# Reading an antibody interface with a nuclear transport factor 2 family protein

The target, a nuclear transport factor 2 family protein from Enterobacterales: MNQSLAIPVKNFITATNNHDTKAYLAQFTSDAEITDWGHHYQGAKGLLDWNTTDNIGVNATMKVISVNAIERDGLSGQAVQINVKSDKFNGCGLIQFYLEGNLIRRIVIEP

The starting antibody Fv: VH: QVQLQESGPGLVKPSQTLSLTCSFSGFSFSKSKVRVGWIRQPSGKGLEWLAYIFSDGTTYYNPSLKSRLTISKDTSKNQVSLKITSVTAADTAVYFCARDTRFGIDYWGQGTLVTVSS VL: DIQMTQSTSSLSASVGDRVTITCRASQRIFNNVAWYQQKPGKAVKLLIYYTSNLESGVPSRFSGSGSGTDYTLTISSLQQEDFATYFCQQSTIGSSTFGQGTKLEIK

Backbone model:
């Protein structure tokens, strides 16, 4: 049974699908990070760089397939299976969102 | 153009340490979203993953073998190495270097046979 | 830890046949399944990633499907060059496991 999306995760997906970079950045804590296959993106600059090379900048759109609760390193969050269409990748992927309050503290993309 | 080449000792005596090196070319480990690792295949048997390493140095090991495995990288030489301690006849296999990506393992080396024998 | 089981170790078929090879995960997984072809004397070849995505350069007669615990590789019209051993694989950050392999023999 799928969970419903946490508000910042839903807003992240909506911002991505609307290609709205301001709304995308607004979903993160000030010290947020993304780890994508061993590559680290830290803070506002890192989040914008990843968005340019791997997300809105490659015209990504996302359709949610499933949502499961996860926990890692003391942070709770959601593992979201997503069907992605973009200039760079088309298919299913898993994105792990780790939350701090109503904001995303960490994104992990890995095998 | 991507190439991975394994090198190893061919023959190792029981209780010794097996050392393998993968030399690769045709991609930048530091700029590519990949992991490089080792998979082995005993004669007539299936594939068993051993270890992976990411460009940031993070390592992961097959839990059943973790106590005997060390994977490391030398980014300046485009190399990834594996050590297996305290080998036995059960470690006799063809050892493959592999490049894993979000698109699966898209490049494999040809493999190097390592035989553990007295 | 997640085990992948290919219950059929060898399979015989004729050129032109539709062949299905199955792989079962020991628990539910999120479609992170790949399929590989291994021939003697040749490098292992990726066929399918994320259950159903065809790798570049792989003939369209290969397809993949599945969800949950049950995953399949299908060859829609078997060709002479498809004689090989086929492996499924699931992969996560801390685990990568292969099925035992299915050897496809062509009559």
């Amino acid at each position: 049974m799928n969970q419903s999306l946490a508000i910042p995760v839903k807003n992240f997906i909506t911002a991505t699908n609307n290609h709205d970079t301001k709304a995308y950045l607004a979903q993160f804590t000030s010290d947020a990070e993304i780890t994508d296959w061993g590559h680290h993106y830290q803070g506002a600059k890192g989040l914008l760089d990843w968005n340019t090379t791997d997300n809105i900048g490659v015209n990504a759109t996302m359709k949610v397939i499933s949502v499961n609760a996860i926990e890692r390193d003391g942070l709770s969050g959601q593992a979201v299976q997503i069907n992605v269409k973009s200039d760079k990748f088309n298919g299913c992927g898993l994105i792990q969102f780790y939350l701090e309050g109503n904001l995303i503290r960490r994104i992990v993309i890995e095998p | 153009q991507v190439q991975l080449q394994e090198s190893g000792p061919g023959l190792v005596k029981p209780s010794q340490t097996l050392s393998l090196t993968c030399s690769f070319s045709g991609f930048s480990f530091s700029k590519s979203k990949v992991r490089v690792g080792w998979i082995r295949q005993p004669s007539g048997k299936g594939l068993e993953w051993l270890a992976y390493i990411f460009s940031d140095g993070t390592t992961y090991y097959n839990p059943s073998l973790k106590s005997r495995l060390t994977i490391s990288k030398d980014t300046s030489k485009n190399q990834v190495s594996l050590k297996i301690t305290s080998v036995t006849a059960a470690d006799t296999a063809v050892y493959f270097c592999a490049r894993d990506t979000r698109f699966g393992i898209d490049y494999w080396g040809q493999g190097t046979l390592v035989t553990v024998s007295s | 830890d997640i085990q992948m089981t290919q219950s059929t170790s060898s399979l015989s078929a004729s050129v032109g046949d539709r062949v299905t090879i199955t792989c079962r995960a020991s628990q539910r997984i999120f479609n992170n399944v790949a399929w590989y072809q291994q021939k003697p004397g040749k490098a292992v070849k990726l066929l399918i990633y994320y259950t159903s995505n065809l790798e570049s350069g792989v003939p369209s007669r290969f397809s993949g499907s599945g969800s949950g615990t049950d995953y399949t590789l299908t060859i829609s019209s078997l060709q002479q060059e498809d004689f090989a051993t086929y492996f499924c694989q699931q992969s996560t950050i801390g685990s990568s496991t292969f099925g035992q392999g299915t050897k496809l023999e062509i009559k």

Numbering runs sequentially along each chain. The heavy chain covers the target's Trp37–Gly38 loop, the flanking strand residues Asp36, His39 and His40, helical Asp54, and Phe89 in another loop. The light chain meets strands around target Gln81 and Cys92, and both chains reach the target's C-terminal Glu110–Pro111.

Nothing here is measured in a laboratory: every structure and outcome is a computed prediction. Each variant is built on the best design so far, called the reference, and compared with it.

## The heavy-chain H2 loop and the light-chain flank

Variant 1 combines heavy-chain S55G and Y60V with light-chain F30H. The serine only grazes target Gly38 and His39, the tyrosine has no stable partner, and the phenylalanine lies against target Asn68 and Gln81. Taken together, the substitutions are predicted to disfavor binding. The histidine merely brushes target Pro111, so losing the phenylalanine's contacts may contribute. The starting design remains the reference.

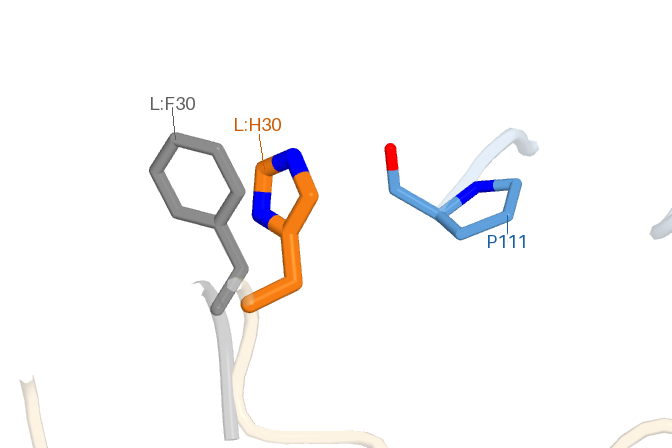
Light-chain F30H near target Pro111, with the old binder laid onto the new pose, the old side chain gray, the new one orange and the target blue. These views use one predicted model apiece and draw its polar contacts as dashes; the text goes by what most predictions agree on, which may be fewer bonds.

Variant 2 carries heavy-chain D56N with light-chain F30Y and Y50H. The aspartate touches target Gly38 and hydrogen-bonds to His40, the phenylalanine meets Asn68 and Gln81, and the tyrosine covers Cys92 and Gly93. These changes make the binder engage the target better in the prediction, and all three enter the reference. The asparagine keeps target Gly38, the new tyrosine rests on Ile65 and Gln81, and the histidine meets Phe89. The light chain may be better seated, though no single substitution can take the credit.

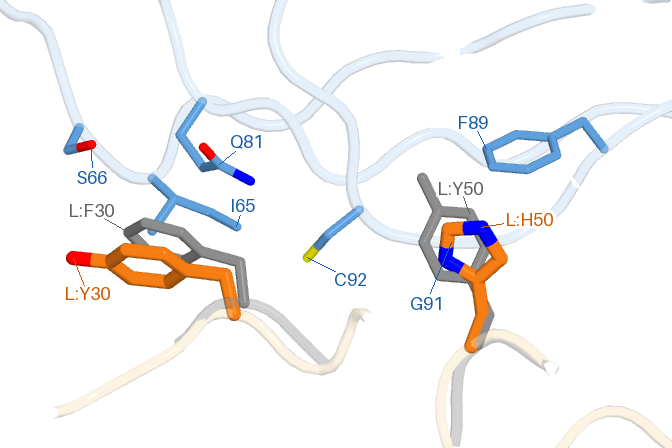
Light-chain F30Y and Y50H near target Ile65, Gln81 and Phe89, with the old binder laid onto the new pose.

## Around target Asp36 and Trp37

Variant 3 introduces heavy-chain K31Q and K33E with light-chain T92D. Heavy-chain Lys33 forms salt bridges with target Asp36 and Asp54 and a hydrogen bond with Tyr41; the other two residues only skim the target. Judged against the reference, the modelled hold is far looser. No reliable binding arrangement emerges, plausibly because a carboxylate now faces two acidic residues.

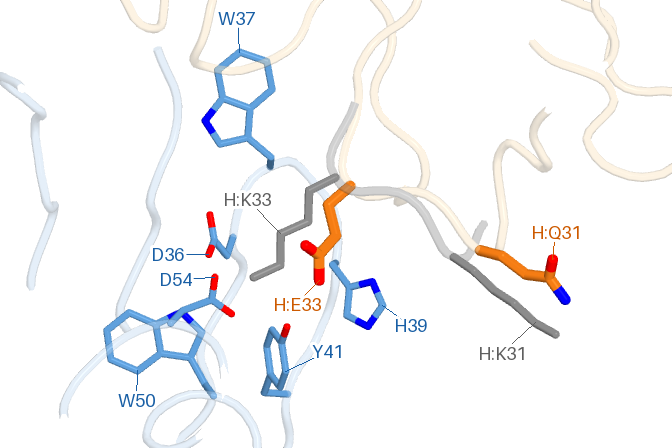
Heavy-chain K33E and K31Q laid onto the earlier pose, near target Asp36, His39, Tyr41 and Asp54.

Variant 4 joins heavy-chain F54L to light-chain Y30N and H50Y. The phenylalanine lies on target Trp37 and Gly38, the tyrosine on Ile65 and Gln81, and the histidine on Phe89. As a set, these appear to strongly disfavor predicted binding. The leucine loses target Trp37, the asparagine shifts to Pro111, and the new tyrosine adds a hydrogen bond to the Cys92 backbone. The new contacts apparently cannot repay the lost aromatic packing.

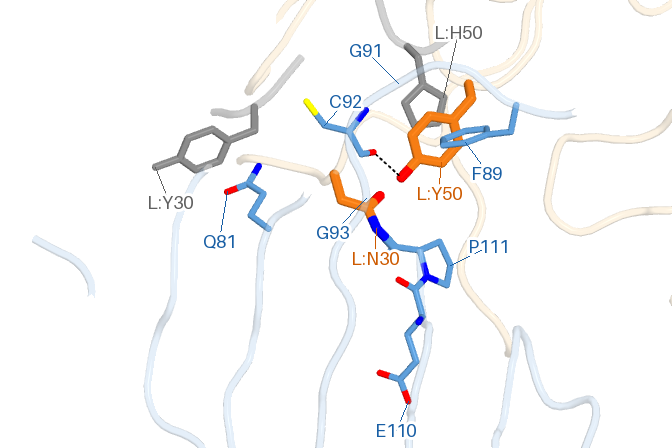
Light-chain H50Y and Y30N with target Gln81, Phe89, Cys92 and Pro111.

Variant 5 pairs heavy-chain R102K with light-chain Y30F. The arginine contacts target Trp37 and Phe89 and forms a salt bridge with Asp54, while the tyrosine touches Ile65 and Gln81. The pair is expected to make the antibody bind worse. The lysine keeps target Trp37 but pairs with Asp36 and leaves Phe89, and the phenylalanine only grazes Gln81. Arginine's broad, flat guanidinium group may supply packing that charge alone cannot.

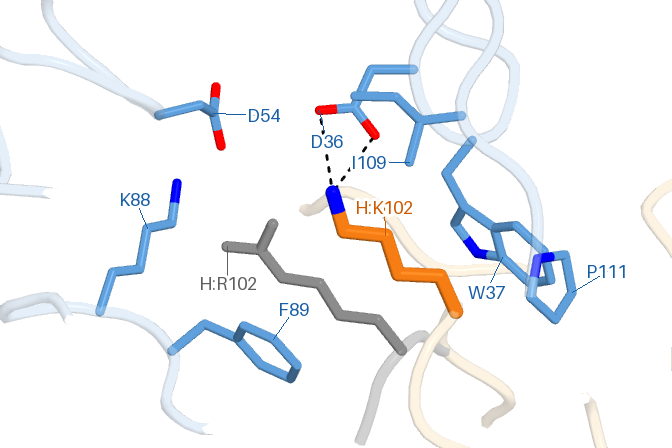
Heavy-chain R102K with target Asp36, Trp37, Asp54 and Phe89.

Variant 6 makes heavy-chain F54K and light-chain Y30T, replacing the ring on target Trp37 and Gly38 and the ring on Ile65 and Gln81. Its computed grip is much looser than the reference's. Its placement is too uncertain to assign contacts, but a charged lysine and a short threonine are probably poor substitutes for aromatic surfaces.

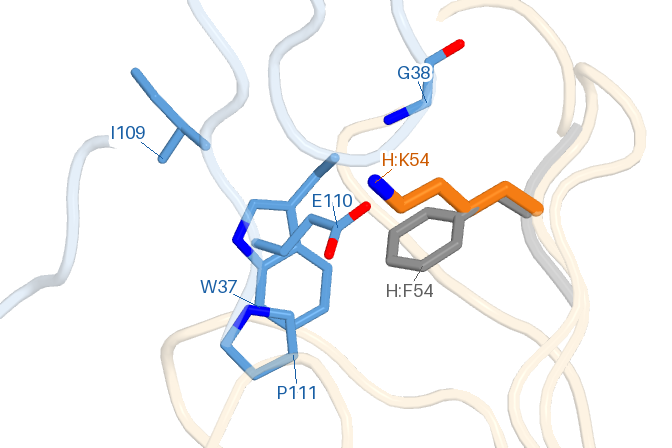
Heavy-chain F54K laid onto the earlier pose, beside target Trp37 and Gly38.

Variant 7 has heavy-chain R35W and F103I. The arginine lies against target Trp37 and Pro111, and the phenylalanine against Phe89. Together, the substitutions weigh heavily against predicted binding. The complex cannot be modelled with confidence; an indole may crowd target Trp37, isoleucine may fit Phe89 poorly, or both.

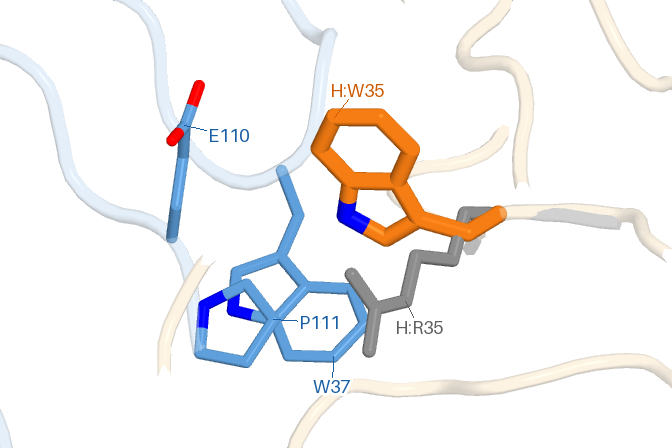
Heavy-chain R35W laid onto the earlier pose, beside target Trp37, Glu110 and Pro111.

Variant 8 is heavy-chain D100W alone, at an aspartate that touches target Trp37. The substitution is predicted to make the antibody bind far worse. No dependable pose results. This position probably has little room for a bulky ring, or the carboxylate may help shape the H3 loop.

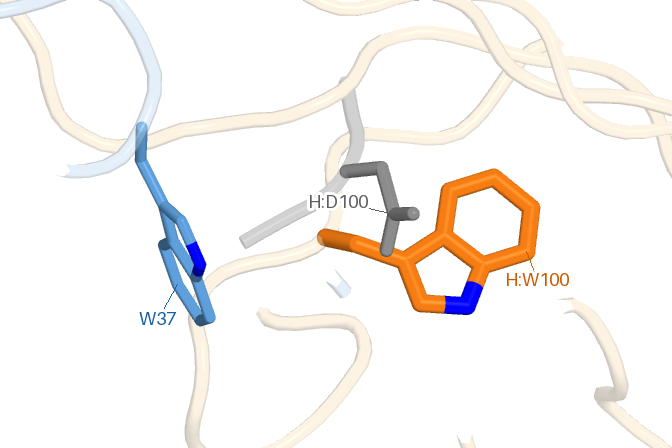
Heavy-chain D100W with target Trp37.

Variant 9 combines heavy-chain F54W, at the contact with target Trp37 and Gly38, and light-chain Y30N, at the contact with Ile65 and Gln81. Against the reference, its predicted hold is far weaker. The docking is uncertain, so we cannot tell whether the enlarged heavy-chain ring or the missing light-chain ring matters more.

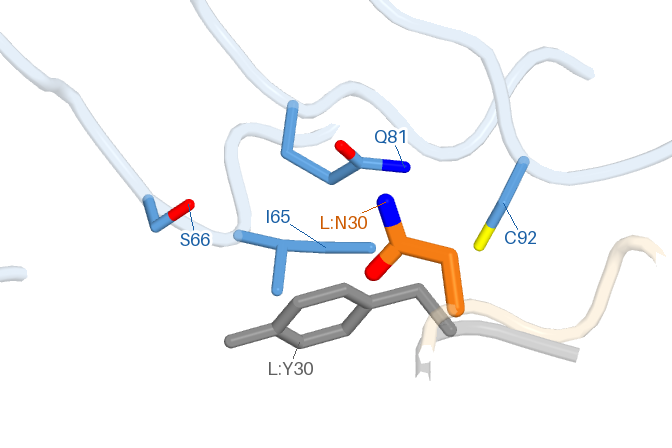
Light-chain Y30N laid onto the earlier pose, near target Ile65, Ser66 and Gln81.

Variant 10 brings together heavy-chain F54L and D100W, both at residues touching target Trp37. In combination, they appear to sharply disfavor modelled binding. Again there is no trustworthy pose. Heavy-chain D100W is damaging by itself, so this says little about the leucine.

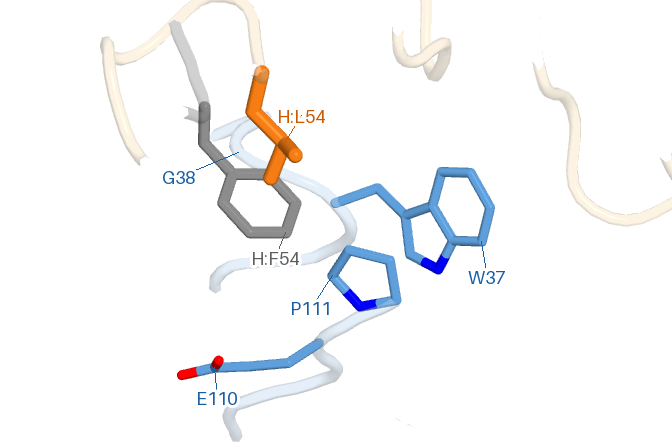
Heavy-chain F54L with target Trp37, Gly38, Glu110 and Pro111.

## The light-chain L3 loop and the heavy-chain H1 loop

Variant 11, still built on variant 2, makes light-chain I93Y, where the isoleucine touches target Leu94. This substitution is computed to make the antibody bind better, and it joins the reference. The tyrosine spans target Ala79 and Leu94, and the backbones of light-chain Tyr93 and Gly94 hydrogen-bond to the backbone of target Pro111. The larger ring likely covers more nonpolar strand surface while positioning the loop against the target's C-terminus.

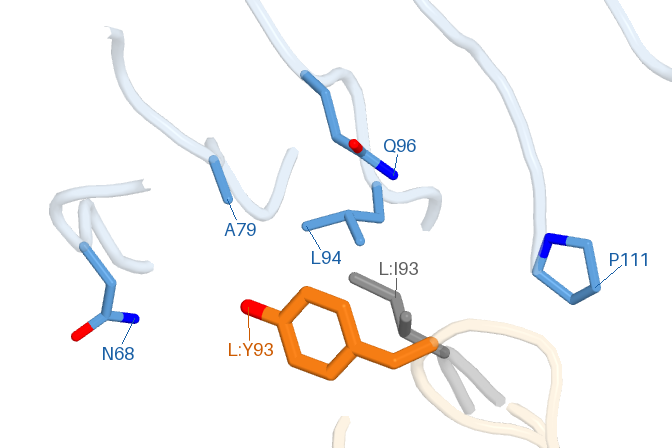
Light-chain I93Y with target Ala79, Leu94, Gln96 and Pro111.

Variant 12 carries heavy-chain V34L and S55Q with light-chain Y93L. The valine and serine sit at the fringe of target Trp37–His39, while the tyrosine engages Ala79, Leu94 and Pro111. Compared with the reference, the expected hold is much looser. The binder finds no convincing placement. Loss of the ring may contribute, as may extra bulk in the heavy-chain loops.

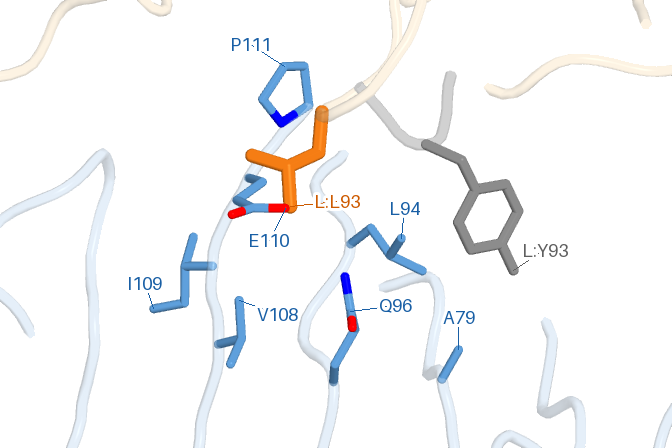
Light-chain Y93L laid onto the earlier pose, near target Ala79, Leu94 and Pro111.

Variant 13 joins heavy-chain S32D to light-chain Y30N and H50Y. The serine's backbone hydrogen-bonds to target His39, the tyrosine rests on Ile65 and Gln81, and the histidine on Phe89. Collectively, these are predicted to disfavor binding strongly. The backbone bond survives and the new tyrosine contacts target Gln81, Cys92 and Gly93, but the asparagine makes only glancing contacts. Lost packing at light-chain position 30 is again a plausible cost.

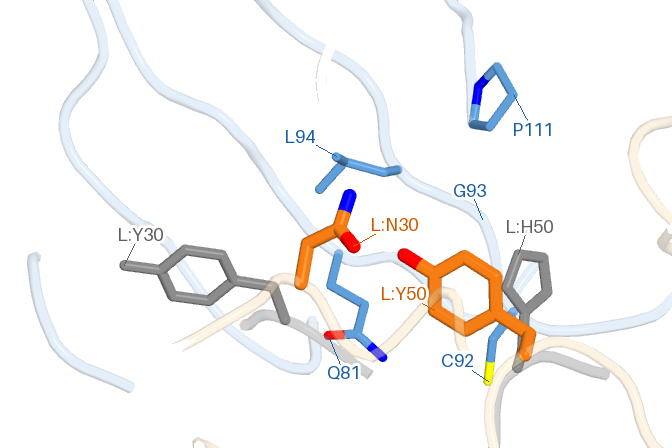
Light-chain Y30N and H50Y near target Gln81, Cys92 and Gly93, with the old binder laid onto the new pose.

Variant 14 makes heavy-chain S32Y and K33T. The serine's backbone bonds to target His39, and the lysine bridges Asp36 and Asp54. The prediction is that the antibody binds far worse. No credible complex is available to inspect, but threonine lacks the reach and charge for those salt bridges, an explanation consistent with variant 3.

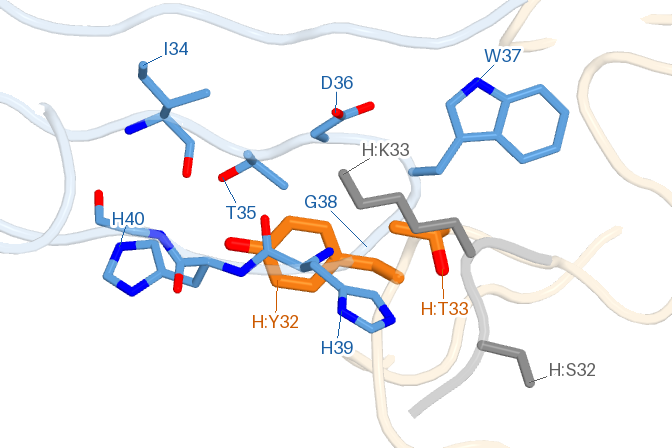
Heavy-chain K33T and S32Y laid onto the earlier pose, near target Asp36, Trp37, His39 and Tyr41.

## Across the site, from target His40 to Gln81

Variant 15 combines heavy-chain R35G and N56D with light-chain H50Y. The arginine contacts target Trp37 and Pro111, the asparagine Gly38, and the histidine Phe89. Judged against the reference, the modelled grip is far looser. The aspartate hydrogen-bonds to target His40 and the tyrosine to the Cys92 backbone, yet glycine scarcely reaches Trp37, and light-chain Tyr93 loses its bond to target Pro111. Removing the arginine may leave a central gap.

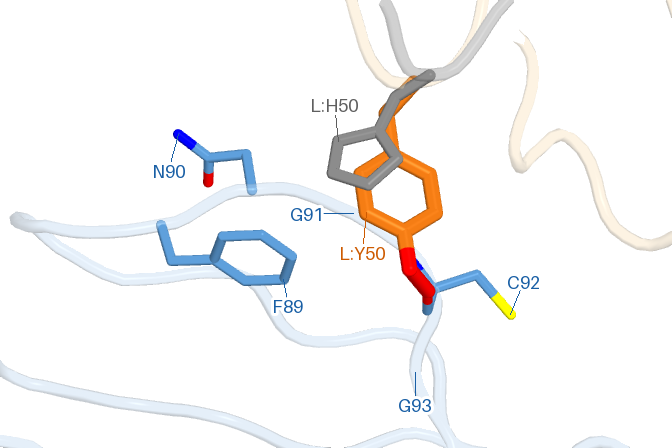
Light-chain H50Y with target Phe89, Gly91 and Cys92.

Variant 16 pairs heavy-chain N56D with light-chain Y30F. The asparagine touches target Gly38, and the tyrosine Ile65 and Gln81. Taken together, the two appear to favor predicted binding, and this variant becomes the reference. The aspartate adds a hydrogen bond to target His40, the phenylalanine covers Ile65, Ser66 and Gln81, and heavy-chain Tyr60 gains a hydrogen bond to target Arg72. Any of these could help. Both substitutions also occur in lower-ranked variants, which suggests that their companions or the surrounding sequence matter.

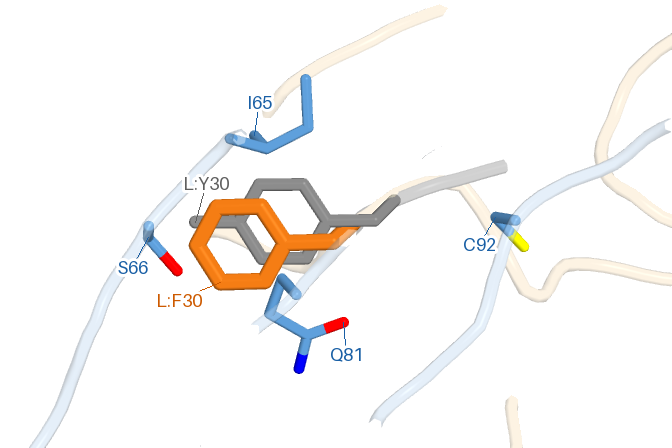
Light-chain Y30F with target Ile65, Ser66, Gln81 and Cys92.

Variant 17 introduces heavy-chain S30K and R102K with light-chain F30L. The serine brushes target His39, the arginine lies on Trp37 and Phe89, and the phenylalanine covers Ile65, Ser66 and Gln81. These changes are expected to make the antibody bind worse, so the reference stands. Heavy-chain Lys102 keeps both aromatic partners and pairs with target Asp36, but the leucine retains only Gln81, and heavy-chain Tyr60 loses its bond to target Arg72. Thinner contact at the rim may explain the decline.

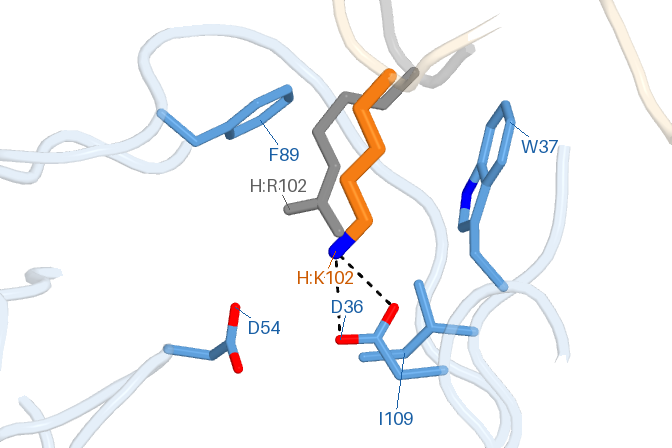
Heavy-chain R102K with target Asp36, Trp37, Asp54 and Phe89.

## The interface as a whole

The best design overall is variant 16: VH: QVQLQESGPGLVKPSQTLSLTCSFSGFSFSKSKVRVGWIRQPSGKGLEWLAYIFSDGTTYYNPSLKSRLTISKDTSKNQVSLKITSVTAADTAVYFCARDTRFGIDYWGQGTLVTVSS VL: DIQMTQSTSSLSASVGDRVTITCRASQRIFNNVAWYQQKPGKAVKLLIYHTSNLESGVPSRFSGSGSGTDYTLTISSLQQEDFATYFCQQSTYGSSTFGQGTKLEIK

It ranks far above the start in predicted binding, with a confidently modelled interface. Because heavy-chain position 56 and light-chain position 30 return to their starting residues, the net substitutions are just light-chain Y50H and I93Y.

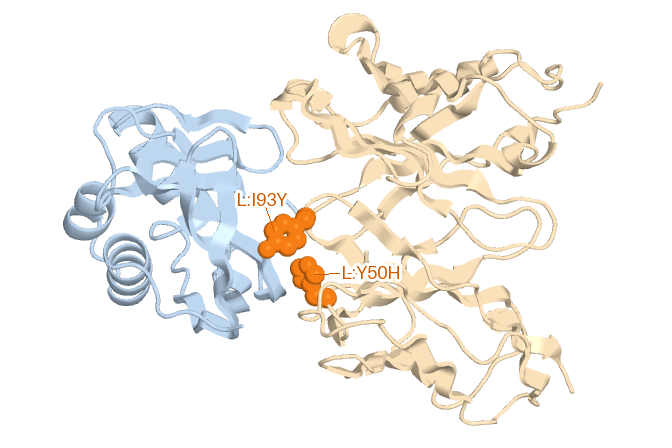
The final complex, with the target pale blue, the binder pale orange and the side chains that differ from the start as orange spheres.

On the heavy chain, the predictions favor enclosing target Trp37 with Arg35, Phe54, a compact Asp100 and Arg102, while Phe103 meets target Phe89. They favor a long, positive heavy-chain Lys33 facing target Asp36 and Asp54, and a small polar residue at heavy-chain position 56, where aspartate can bond to target His40.

On the light chain, they favor Tyr93 over target Ala79 and Leu94, phenylalanine or tyrosine at position 30 against target Ile65 and Gln81, and histidine rather than tyrosine at position 50, beside target Phe89–Cys92.

They argue against bulk at heavy-chain position 100, removing the positive charge at heavy-chain position 33, replacing the other side chains around target Trp37, and small polar residues at light-chain position 30. Only heavy-chain D100W and light-chain I93Y are tested singly, so the remaining preferences are inferences from combined substitutions.